The target is a YdhG-like domain-containing protein from Pseudomonadota.

Target sequence: MAEPKTKPTSQSLADFLAGQPDARRRDCEAIDAMMREASGEPAVMWGAIVGYGRYLAPRADGSAYEWPMIGFSPRKQALVLYLMADFEQQAALLSKVGKHTTSKACLYIKRLSDVDAGVLRQMIERSVAAMEPRRIR

Starting nanobody sequence, numbered sequentially rather than by an antibody scheme: QVKLEESGGGLVQAGGSLRLSCAASGSTSGILQMGWFRQAPGKEREFVADIFVKDGSTYYADSVKGRFTIYRDNYKNTVYLQMNSLKPEDTAVYYCNALLGRNLELYWGQGTQVTVSS

Predicted structure:
């Protein structure tokens, strides 16, 4: 299996969001502000994922690759937040066990108004804190 | 572990079409999304398109919008990239990838060469 390097694209967040309906775009802009504030990193596009920061992600076979610490992607039925909220403990256990099975590290919301903004901000902050030891500068 | 195998690459004249396939095998439960990147000689790997498994939503790089279509087989972990109106600047090795939802692990295929001649 090849392990090619993944790099962020040069597309701007503004260009990526230009095709979103106004309400969805405003929700994405608010999530962007929360993730920038929590991570101290600018938004960078990783394909269709808006990512913040970089960390060294482990694989079940012991190899590693660079990936955003947190991110989001507006999808057809939901805004997908890639929070990795339980990743800190499970990542450590998975690296010790060997090959892994699949799991979810995503929060799905339809509209930002459907969630408590303070709780969401706290979840984002906890996700960044969990990833901090593996952050790449 | 997931294994991705691309196929369908080849040599085609500008204006022509190709369809790439990517079959996922192994521990494929929980694939969140699949997509295509490409890398031309001496250049960085760039995003082409992806599809989100849960709702079928797609995204395309601006350079391929309107010419390329990504779609997924309803009952298989196989994605396709229909490439129309090909240009010489589309010449690259095309890599399939898959993102798994549990640990957000990213897997890559070995790539398939697409060469567009003028």
């Amino acid at each position: 299996m090849a392990e090619p390097k993944t790099k962020p694209t040069s597309q701007s967040l503004a260009d990526f969001l230009a095709g979103q309906p106004d309400a969805r775009r405003r929700d994405c802009e608010a999530i962007d502000a929360m993730m920038r504030e929590a991570s101290g990193e600018p938004a960078v596009m990783w394909g269709a994922i808006v990512g913040y920061g970089r960390y060294l992600a482990p694989r079940a076979d012991g190899s590693a690759y660079e990936w955003p610490m947190i991110g989001f992607s507006p999808r057809k039925q939901a805004l997908v937040l890639y929070l990795m909220a339980d990743f800190e403990q499970q990542a450590a256990l998975l690296s010790k066990v060997g090959k892994h099975t699949t799991s979810k590290a995503c929060l799905y919301i339809k509209r930002l108004s459907d969630v408590d903004a303070g709780v969401l901000r706290q979840m984002i902050e906890r996700s960044v804190a969990a990833m901090e030891p593996r952050r790449i500068r | 572990q997931v294994k991705l195998e691309e196929s369908g690459g080849g040599l085609v004249q500008a204006g022509g079409s190709l369809r790439l396939s990517c079959a996922a095998s192994g521990s494929t439960s929980g694939i969140l999304q699949m997509g295509w990147f490409r890398q031309a000689p001496g250049k960085e790997r760039e995003f082409v398109a992806d599809i989100f498994v849960k709702d079928g939503s797609t995204y395309y790089a601006d350079s391929v919008k309107g010419r390329f279509t990504i779609y997924r087989d309803n009952y298989k972990n196989t994605v396709y990239l229909q490439m129309n109106s090909l240009k010489p600047e589309d010449t690259a090795v095309y890599y399939c990838n898959a993102l798994l939802g549990r640990n957000l692990e990213l897997y890559w295929g070995q790539g398939t060469q697409v060469t567009v001649s003028s």

Every structure and effect described here comes from a computed assessment of the interface, not from measurement.

## Trial 1: L99G

What happens when L99, in the binder's CDR3, becomes glycine?

Prediction: L99G is predicted to weaken binding greatly. In the parent (the best design so far, here the starting one), L99 rests against target W67 and Y82, whereas the variant has no reliable pose. Glycine has no side chain, so it probably leaves these aromatic rings uncovered. L99 stays.

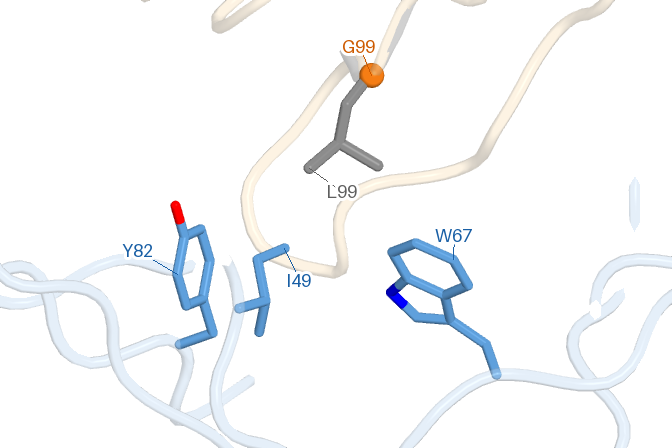
L99G is laid onto the parent's pose, with the old side chain gray, the new residue orange, and target I49, W67 and Y82 blue. These views use one predicted model apiece and draw its polar contacts as dashes; a bond that most other predictions lack is treated as absent in the text.

## Trial 2: Q33F

How does the binder respond to phenylalanine in place of Q33 in CDR1?

Prediction: Q33F is predicted to be strongly deleterious. Q33 hydrogen-bonds to target Y82, and with phenylalanine the binder cannot be placed with confidence. The ring cannot form that bond and may also be too bulky for the site. The parent is unchanged.

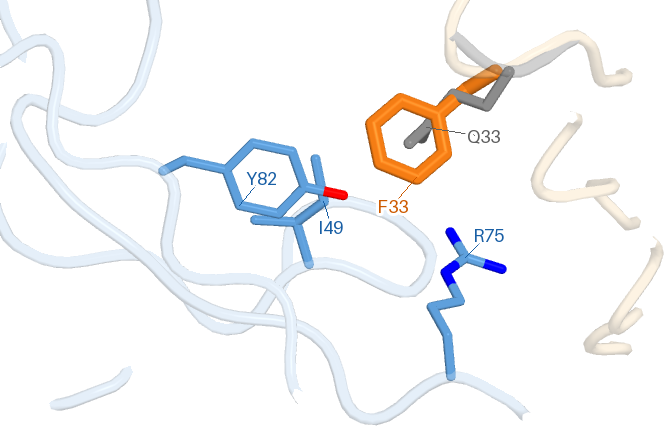
Q33F is overlaid on the parent's pose beside target I49, R75 and Y82.

## Trial 3: S27N

What is the effect of exchanging S27, also in CDR1, for asparagine?

Prediction: S27N is predicted to be neutral. Neither residue makes a lasting contact with the target, which likely explains why one small polar side chain serves about as well as the other. The substitution is not carried forward.

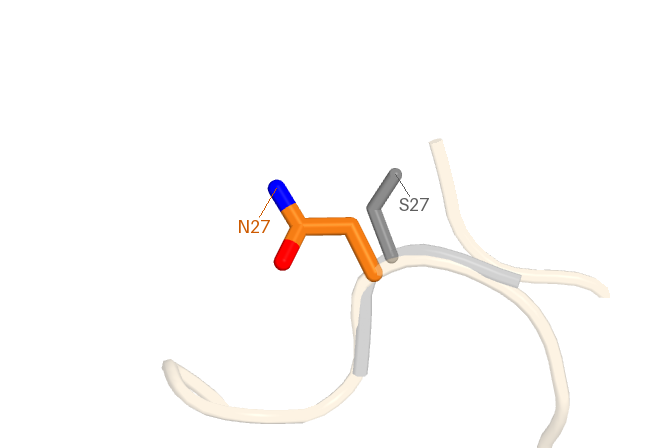
S27N is shown with no target residue near enough to be drawn.

## Trial 4: F52N

What follows when F52, in the binder's CDR2, becomes asparagine?

Prediction: Much weaker binding is predicted for F52N. The parent's ring lies against target R75, V80 and Y108, and no dependable complex emerges without it. A small polar amide is probably a poor match for a surface formed by a valine, an aromatic ring and the long arm of an arginine. F52 is retained.

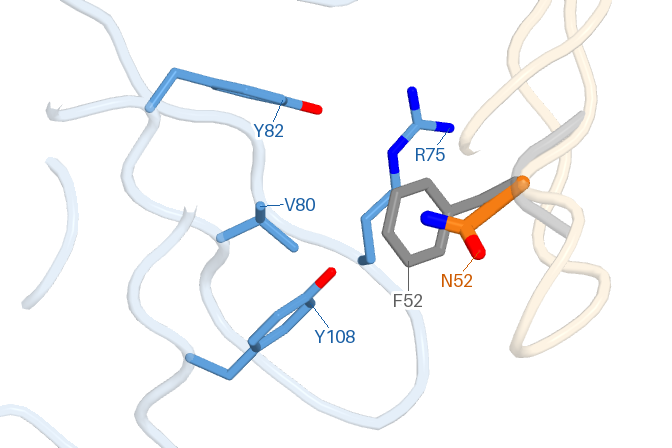
F52N is superimposed on the parent's pose among target R75, V80, Y82 and Y108.

## Trial 5: L99I

How does isoleucine compare with leucine at CDR3 position 99?

Prediction: L99I is predicted to be highly deleterious. Leucine packs against target W67 and Y82, but the isoleucine variant's placement is uncertain. The two are alike in size and hydrophobicity, so shape seems to matter: isoleucine branches closer to the backbone and may not meet the rings in the same way. The parent keeps L99.

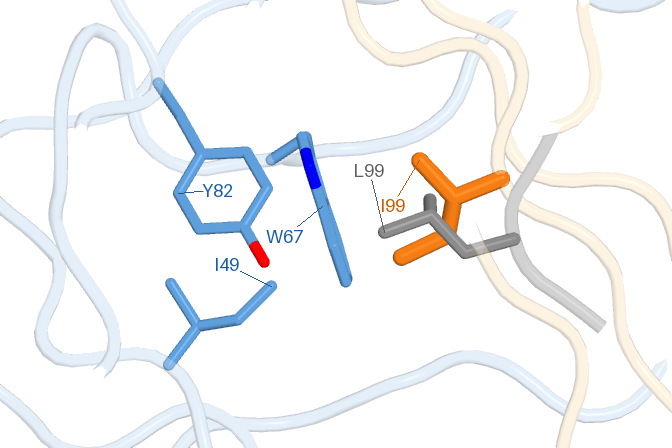
L99I is shown with target I49, W67 and Y82.

## Trial 6: F52I

What does isoleucine do in place of F52 in CDR2?

Prediction: F52I is predicted to weaken binding sharply. The packing of F52 against target R75, V80 and Y108 gives way to an unresolved binding mode. Isoleucine is hydrophobic but shorter and not flat, which suggests that this patch needs the reach and face of a ring. The substitution is dropped.

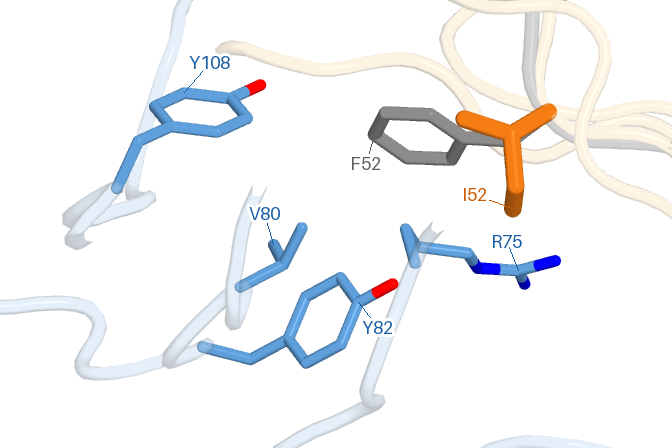
F52I is laid onto the parent's pose near target R75, V80, Y82 and Y108.

## Trial 7: D50S

What comes of changing the binder's D50, in CDR2, to serine?

Prediction: A large deleterious effect is predicted for D50S. D50 forms a salt bridge with target R75, and the serine variant finds no convincing pose. A short, uncharged side chain cannot balance the arginine's charge, which may be especially costly because binder F52, S57 and Y59 also crowd around it. D50 stays.

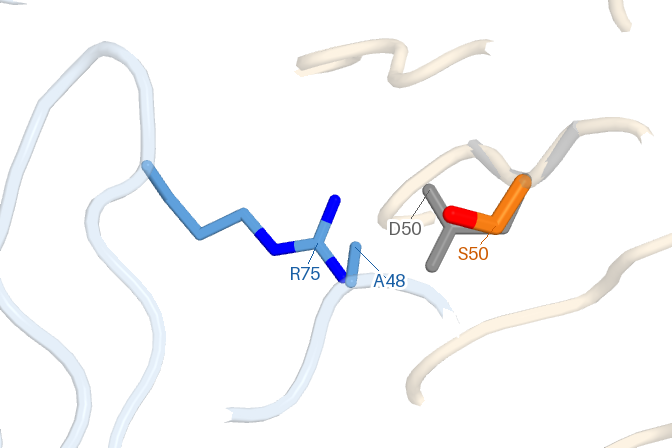
D50S is overlaid on the parent's pose with target A48 and R75.

## Trial 8: S57Y

How does the design fare with tyrosine replacing S57 in CDR2?

Prediction: S57Y is predicted to weaken binding severely. Serine sits against target R75 and K76, while the tyrosine variant cannot be positioned reliably. There may be too little room here for a much larger side chain. The parent stands.

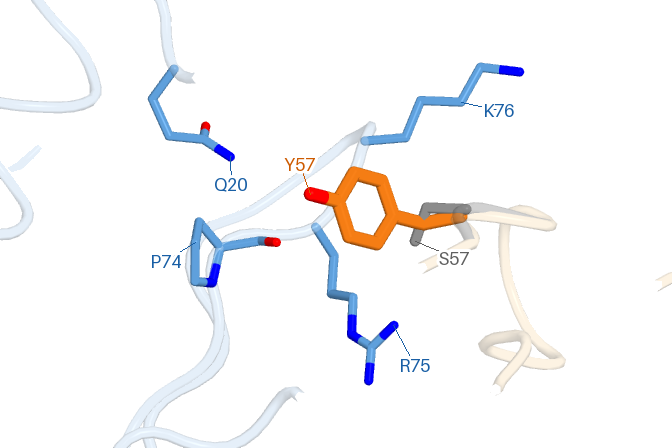
S57Y is set onto the parent's pose beside target Q20, P74, R75 and K76.

## Trial 9: L106K

What happens if lysine takes the place of L106 in CDR3?

Prediction: L106K is predicted to be strongly deleterious. The leucine side chain packs against target Y65 and W67, and its backbone hydrogen-bonds to target R59 and Y65. The variant yields no trustworthy arrangement. Lysine could in principle make the same backbone bonds, so the likelier problem is a charge placed in a hydrophobic contact, near an arginine. L106 is kept.

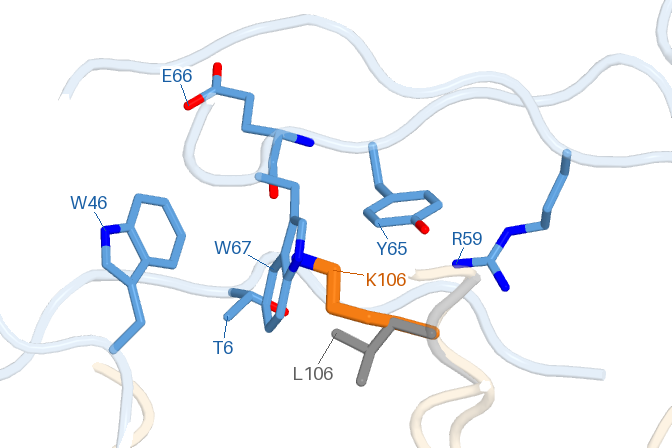
L106K is laid onto the parent's pose among target T6, W46, R59, Y65, E66 and W67.

## Trial 10: F52Y

What does adding a hydroxyl to the ring of F52 in CDR2 do?

Prediction: F52Y is predicted to weaken binding greatly. Phenylalanine fits against target R75, V80 and Y108, yet with tyrosine the binder's position is in doubt. The hydroxyl may clash or be buried without a partner. Together with F52N and F52I, this points to a site that suits an aromatic ring with a nonpolar tip. F52 remains.

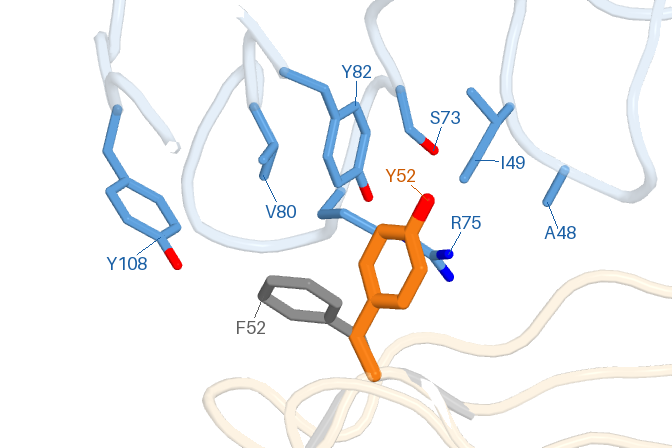
F52Y is superimposed on the parent's pose with target residues including S73, R75, V80, Y82 and Y108.

## Trial 11: G30D

What is the effect of aspartate in place of G30 in CDR1?

Prediction: G30D is predicted to be beneficial. Neither the glycine nor the aspartate holds a steady contact with the target in this comparison, so the contacts do not explain the gain. The G30D design becomes the parent.

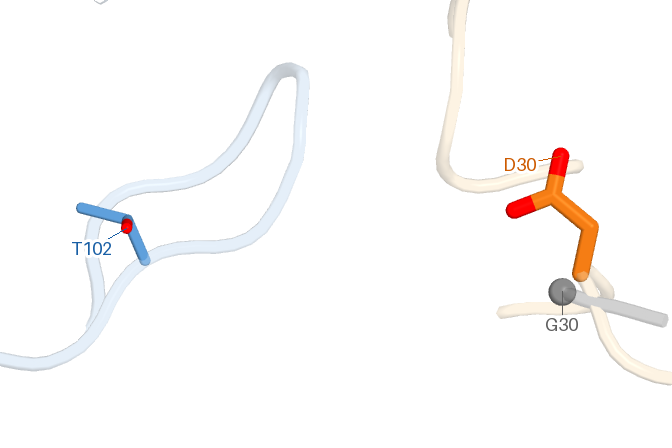
G30D is shown near target T102.

## Trial 12: Y59V

How does the binder respond when Y59 in CDR2 becomes valine?

Prediction: Binding is predicted to be far weaker with Y59V. The tyrosine lies against target F16, A48, P74 and R75, and hydrogen-bonds to target Q20 and the backbone of P74. The variant has no well-defined pose. Valine is probably too short to span this patch, and its side chain cannot hydrogen-bond. Y59 is retained.

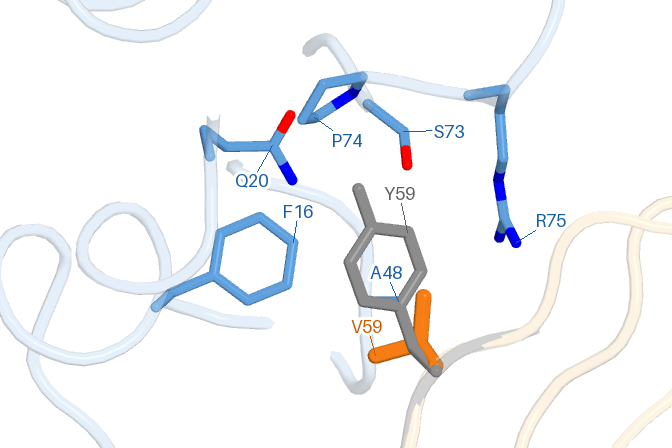
Y59V is overlaid on the parent's pose among target F16, Q20, A48, S73, P74 and R75.

## Trial 13: S57K

What follows from putting lysine at CDR2 position 57?

Prediction: S57K is predicted to be highly deleterious. In the current parent S57 touches target K76, and with lysine the complex cannot be modelled confidently. Repulsion from target R75 and K76 may contribute, but uncharged tyrosine also fares badly, so size is the simpler shared explanation. S57 stays.

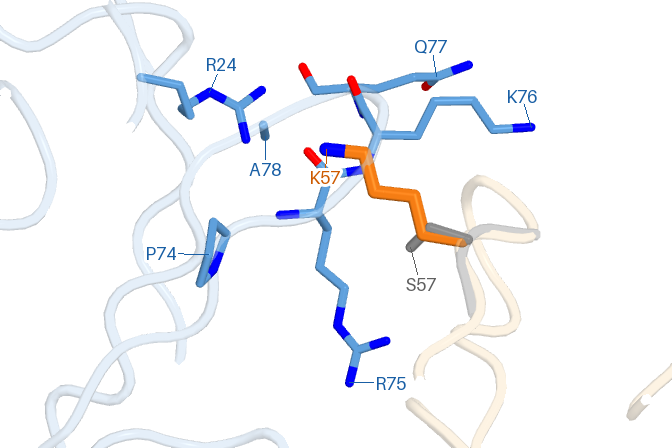
S57K is laid onto the parent's pose beside target R24, P74, R75, K76, Q77 and A78.

## Trial 14: E105S

What comes of replacing E105 in CDR3 with serine?

Prediction: E105S is predicted to be neutral. Glutamate only grazes target P58, R59, A60 and Y65, and serine just brushes Y65. Elsewhere, binder L104 loses its backbone hydrogen bond to target Y65, while binder R102 loses both its packing against target K104 and the close approach of their like charges. These changes may offset one another, and the glutamate itself seems to add little. The parent keeps E105.

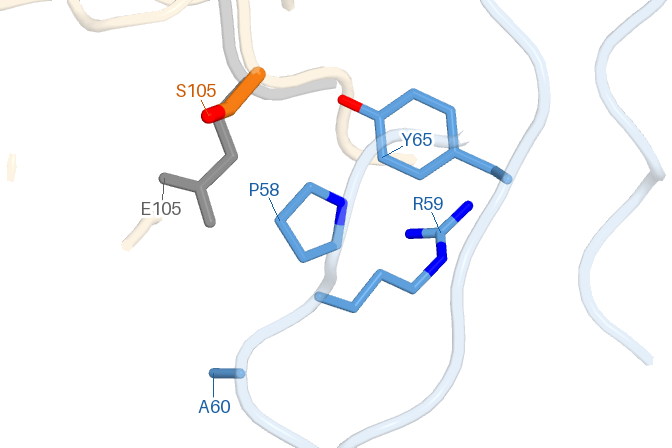
E105S is shown with target P58, R59, A60 and Y65.

## Trial 15: Q33Y

How does tyrosine compare with glutamine at CDR1 position 33?

Prediction: Q33Y is predicted to weaken binding sharply. The parent has a hydrogen bond from Q33 to target Y82, whereas the variant settles into no credible pose. Tyrosine can hydrogen-bond, but like phenylalanine it brings a rigid ring, which probably does not fit where the slimmer glutamine does. Q33 is kept.

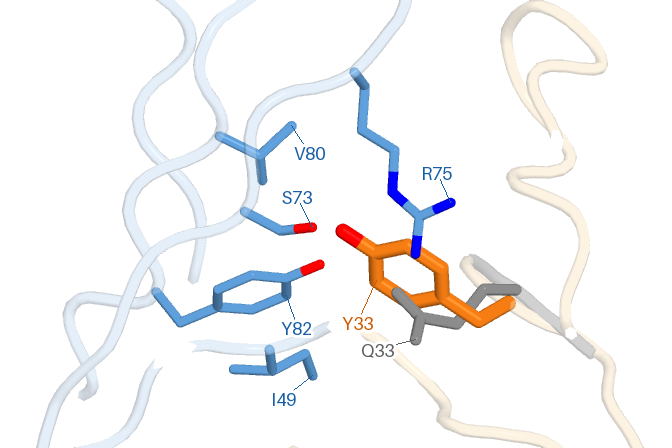
Q33Y is set onto the parent's pose near target I49, S73, R75, V80 and Y82.

## Trial 16: G101D

What happens when G101 in CDR3 becomes aspartate?

Prediction: G101D is predicted to strengthen binding greatly. Glycine offers only a backbone hydrogen bond to the backbone of target A105. Aspartate hydrogen-bonds to target S103 and to the backbone of K104 and A105, and packs against S103 and K104. A carboxylate readily accepts bonds from hydroxyls and backbone amides, so it plausibly anchors this target loop. Elsewhere, binder L99 regains the packing against target Y82 seen in the starting design, and binder R102 stops packing against target K104. This design, carrying G30D and G101D, becomes the parent.

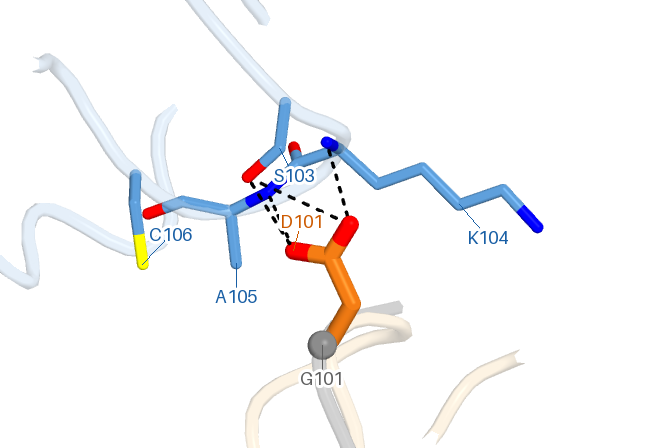
G101D is shown beside target S103, K104, A105 and C106.

## Trial 17: D50S

What does serine at CDR2 position 50 do in a parent carrying D30 and D101?

Prediction: D50S is again predicted to be strongly deleterious. It removes the salt bridge to target R75, and the binder's placement becomes unreliable. The added bonds in CDR3 apparently cannot make up for that charge pair. D50 stays.

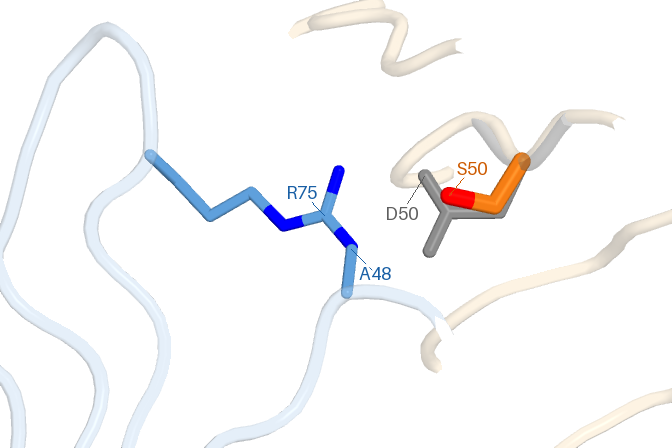
D50S is superimposed on the current parent's pose with target A48 and R75.

## Trial 18: Y59H

How does the design fare with histidine in place of Y59 in CDR2?

Prediction: Y59H is predicted to leave binding about the same. Like tyrosine, histidine packs against target F16, A48 and R75 and hydrogen-bonds to the backbone of P74. It gives up the bond to target Q20 and the packing against P74, but adds a hydrogen bond to R75. Nearby, binder F47 gains contact with target A48, and binder S57 bonds to the backbone of target K76. Given the result with valine, a ring able to hydrogen-bond appears to be what counts. The substitution is not carried forward.

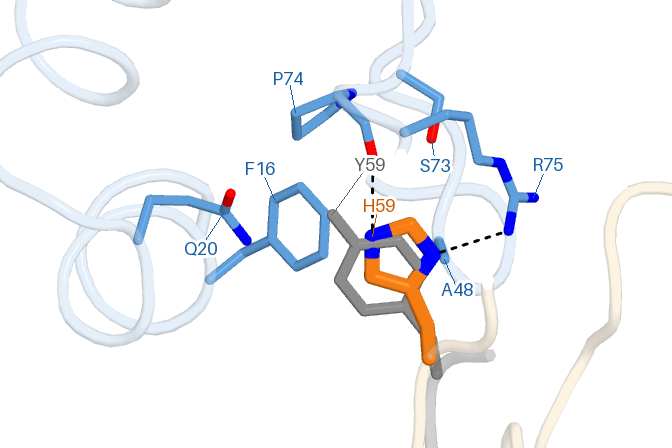
Y59H is shown among target F16, Q20, A48, S73, P74 and R75.

## The resulting design

The best design overall carries G30D and G101D, and is predicted to bind far better than the starting nanobody.

Final sequence: QVKLEESGGGLVQAGGSLRLSCAASGSTSDILQMGWFRQAPGKEREFVADIFVKDGSTYYADSVKGRFTIYRDNYKNTVYLQMNSLKPEDTAVYYCNALLDRNLELYWGQGTQVTVSS

Its interface is modelled with confidence. Here binder D30 forms a salt bridge with target K104, a contact not seen when G30D is first introduced, so it may depend on D101 being present.

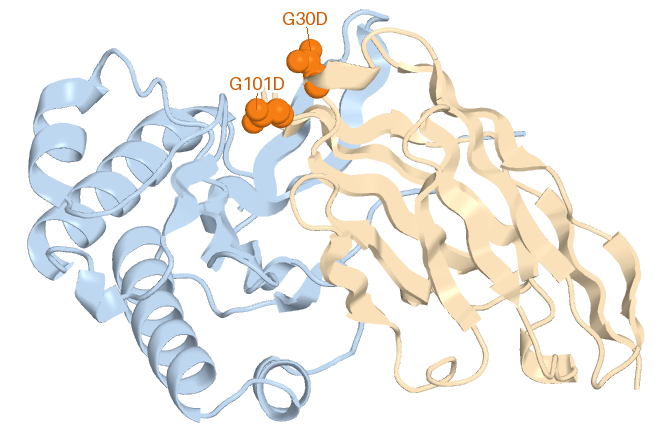
The whole final complex is shown with the target pale blue, the binder pale orange, and the side chains from G30D and G101D as orange spheres.

## What this target wants

The predictions favor acidic binder residues facing the target's basic loops: D50 pairs with target R75, D101 hydrogen-bonds along target S103 to A105, and D30 can reach target K104. They also favor closely fitted hydrophobic side chains, with phenylalanine at binder position 52 against target R75, V80 and Y108, and leucines at 99 and 106 against the target's Y65, W67 and Y82. Binder position 59 suits a hydrogen-bonding ring, either tyrosine or histidine, while 33 suits a glutamine that bonds to target Y82, and 57 a small serine. Positions 27 and 105 tolerate the polar substitutions tried.

The changes the predictions disfavor in the binder are aromatic rings at 33, large side chains at 57, loss of the charge at 50, a short aliphatic residue at 59, glycine at 99 and a positive charge at 106. At the fitted hydrophobic positions, even substitutions as conservative as F52Y and L99I are predicted to weaken binding greatly.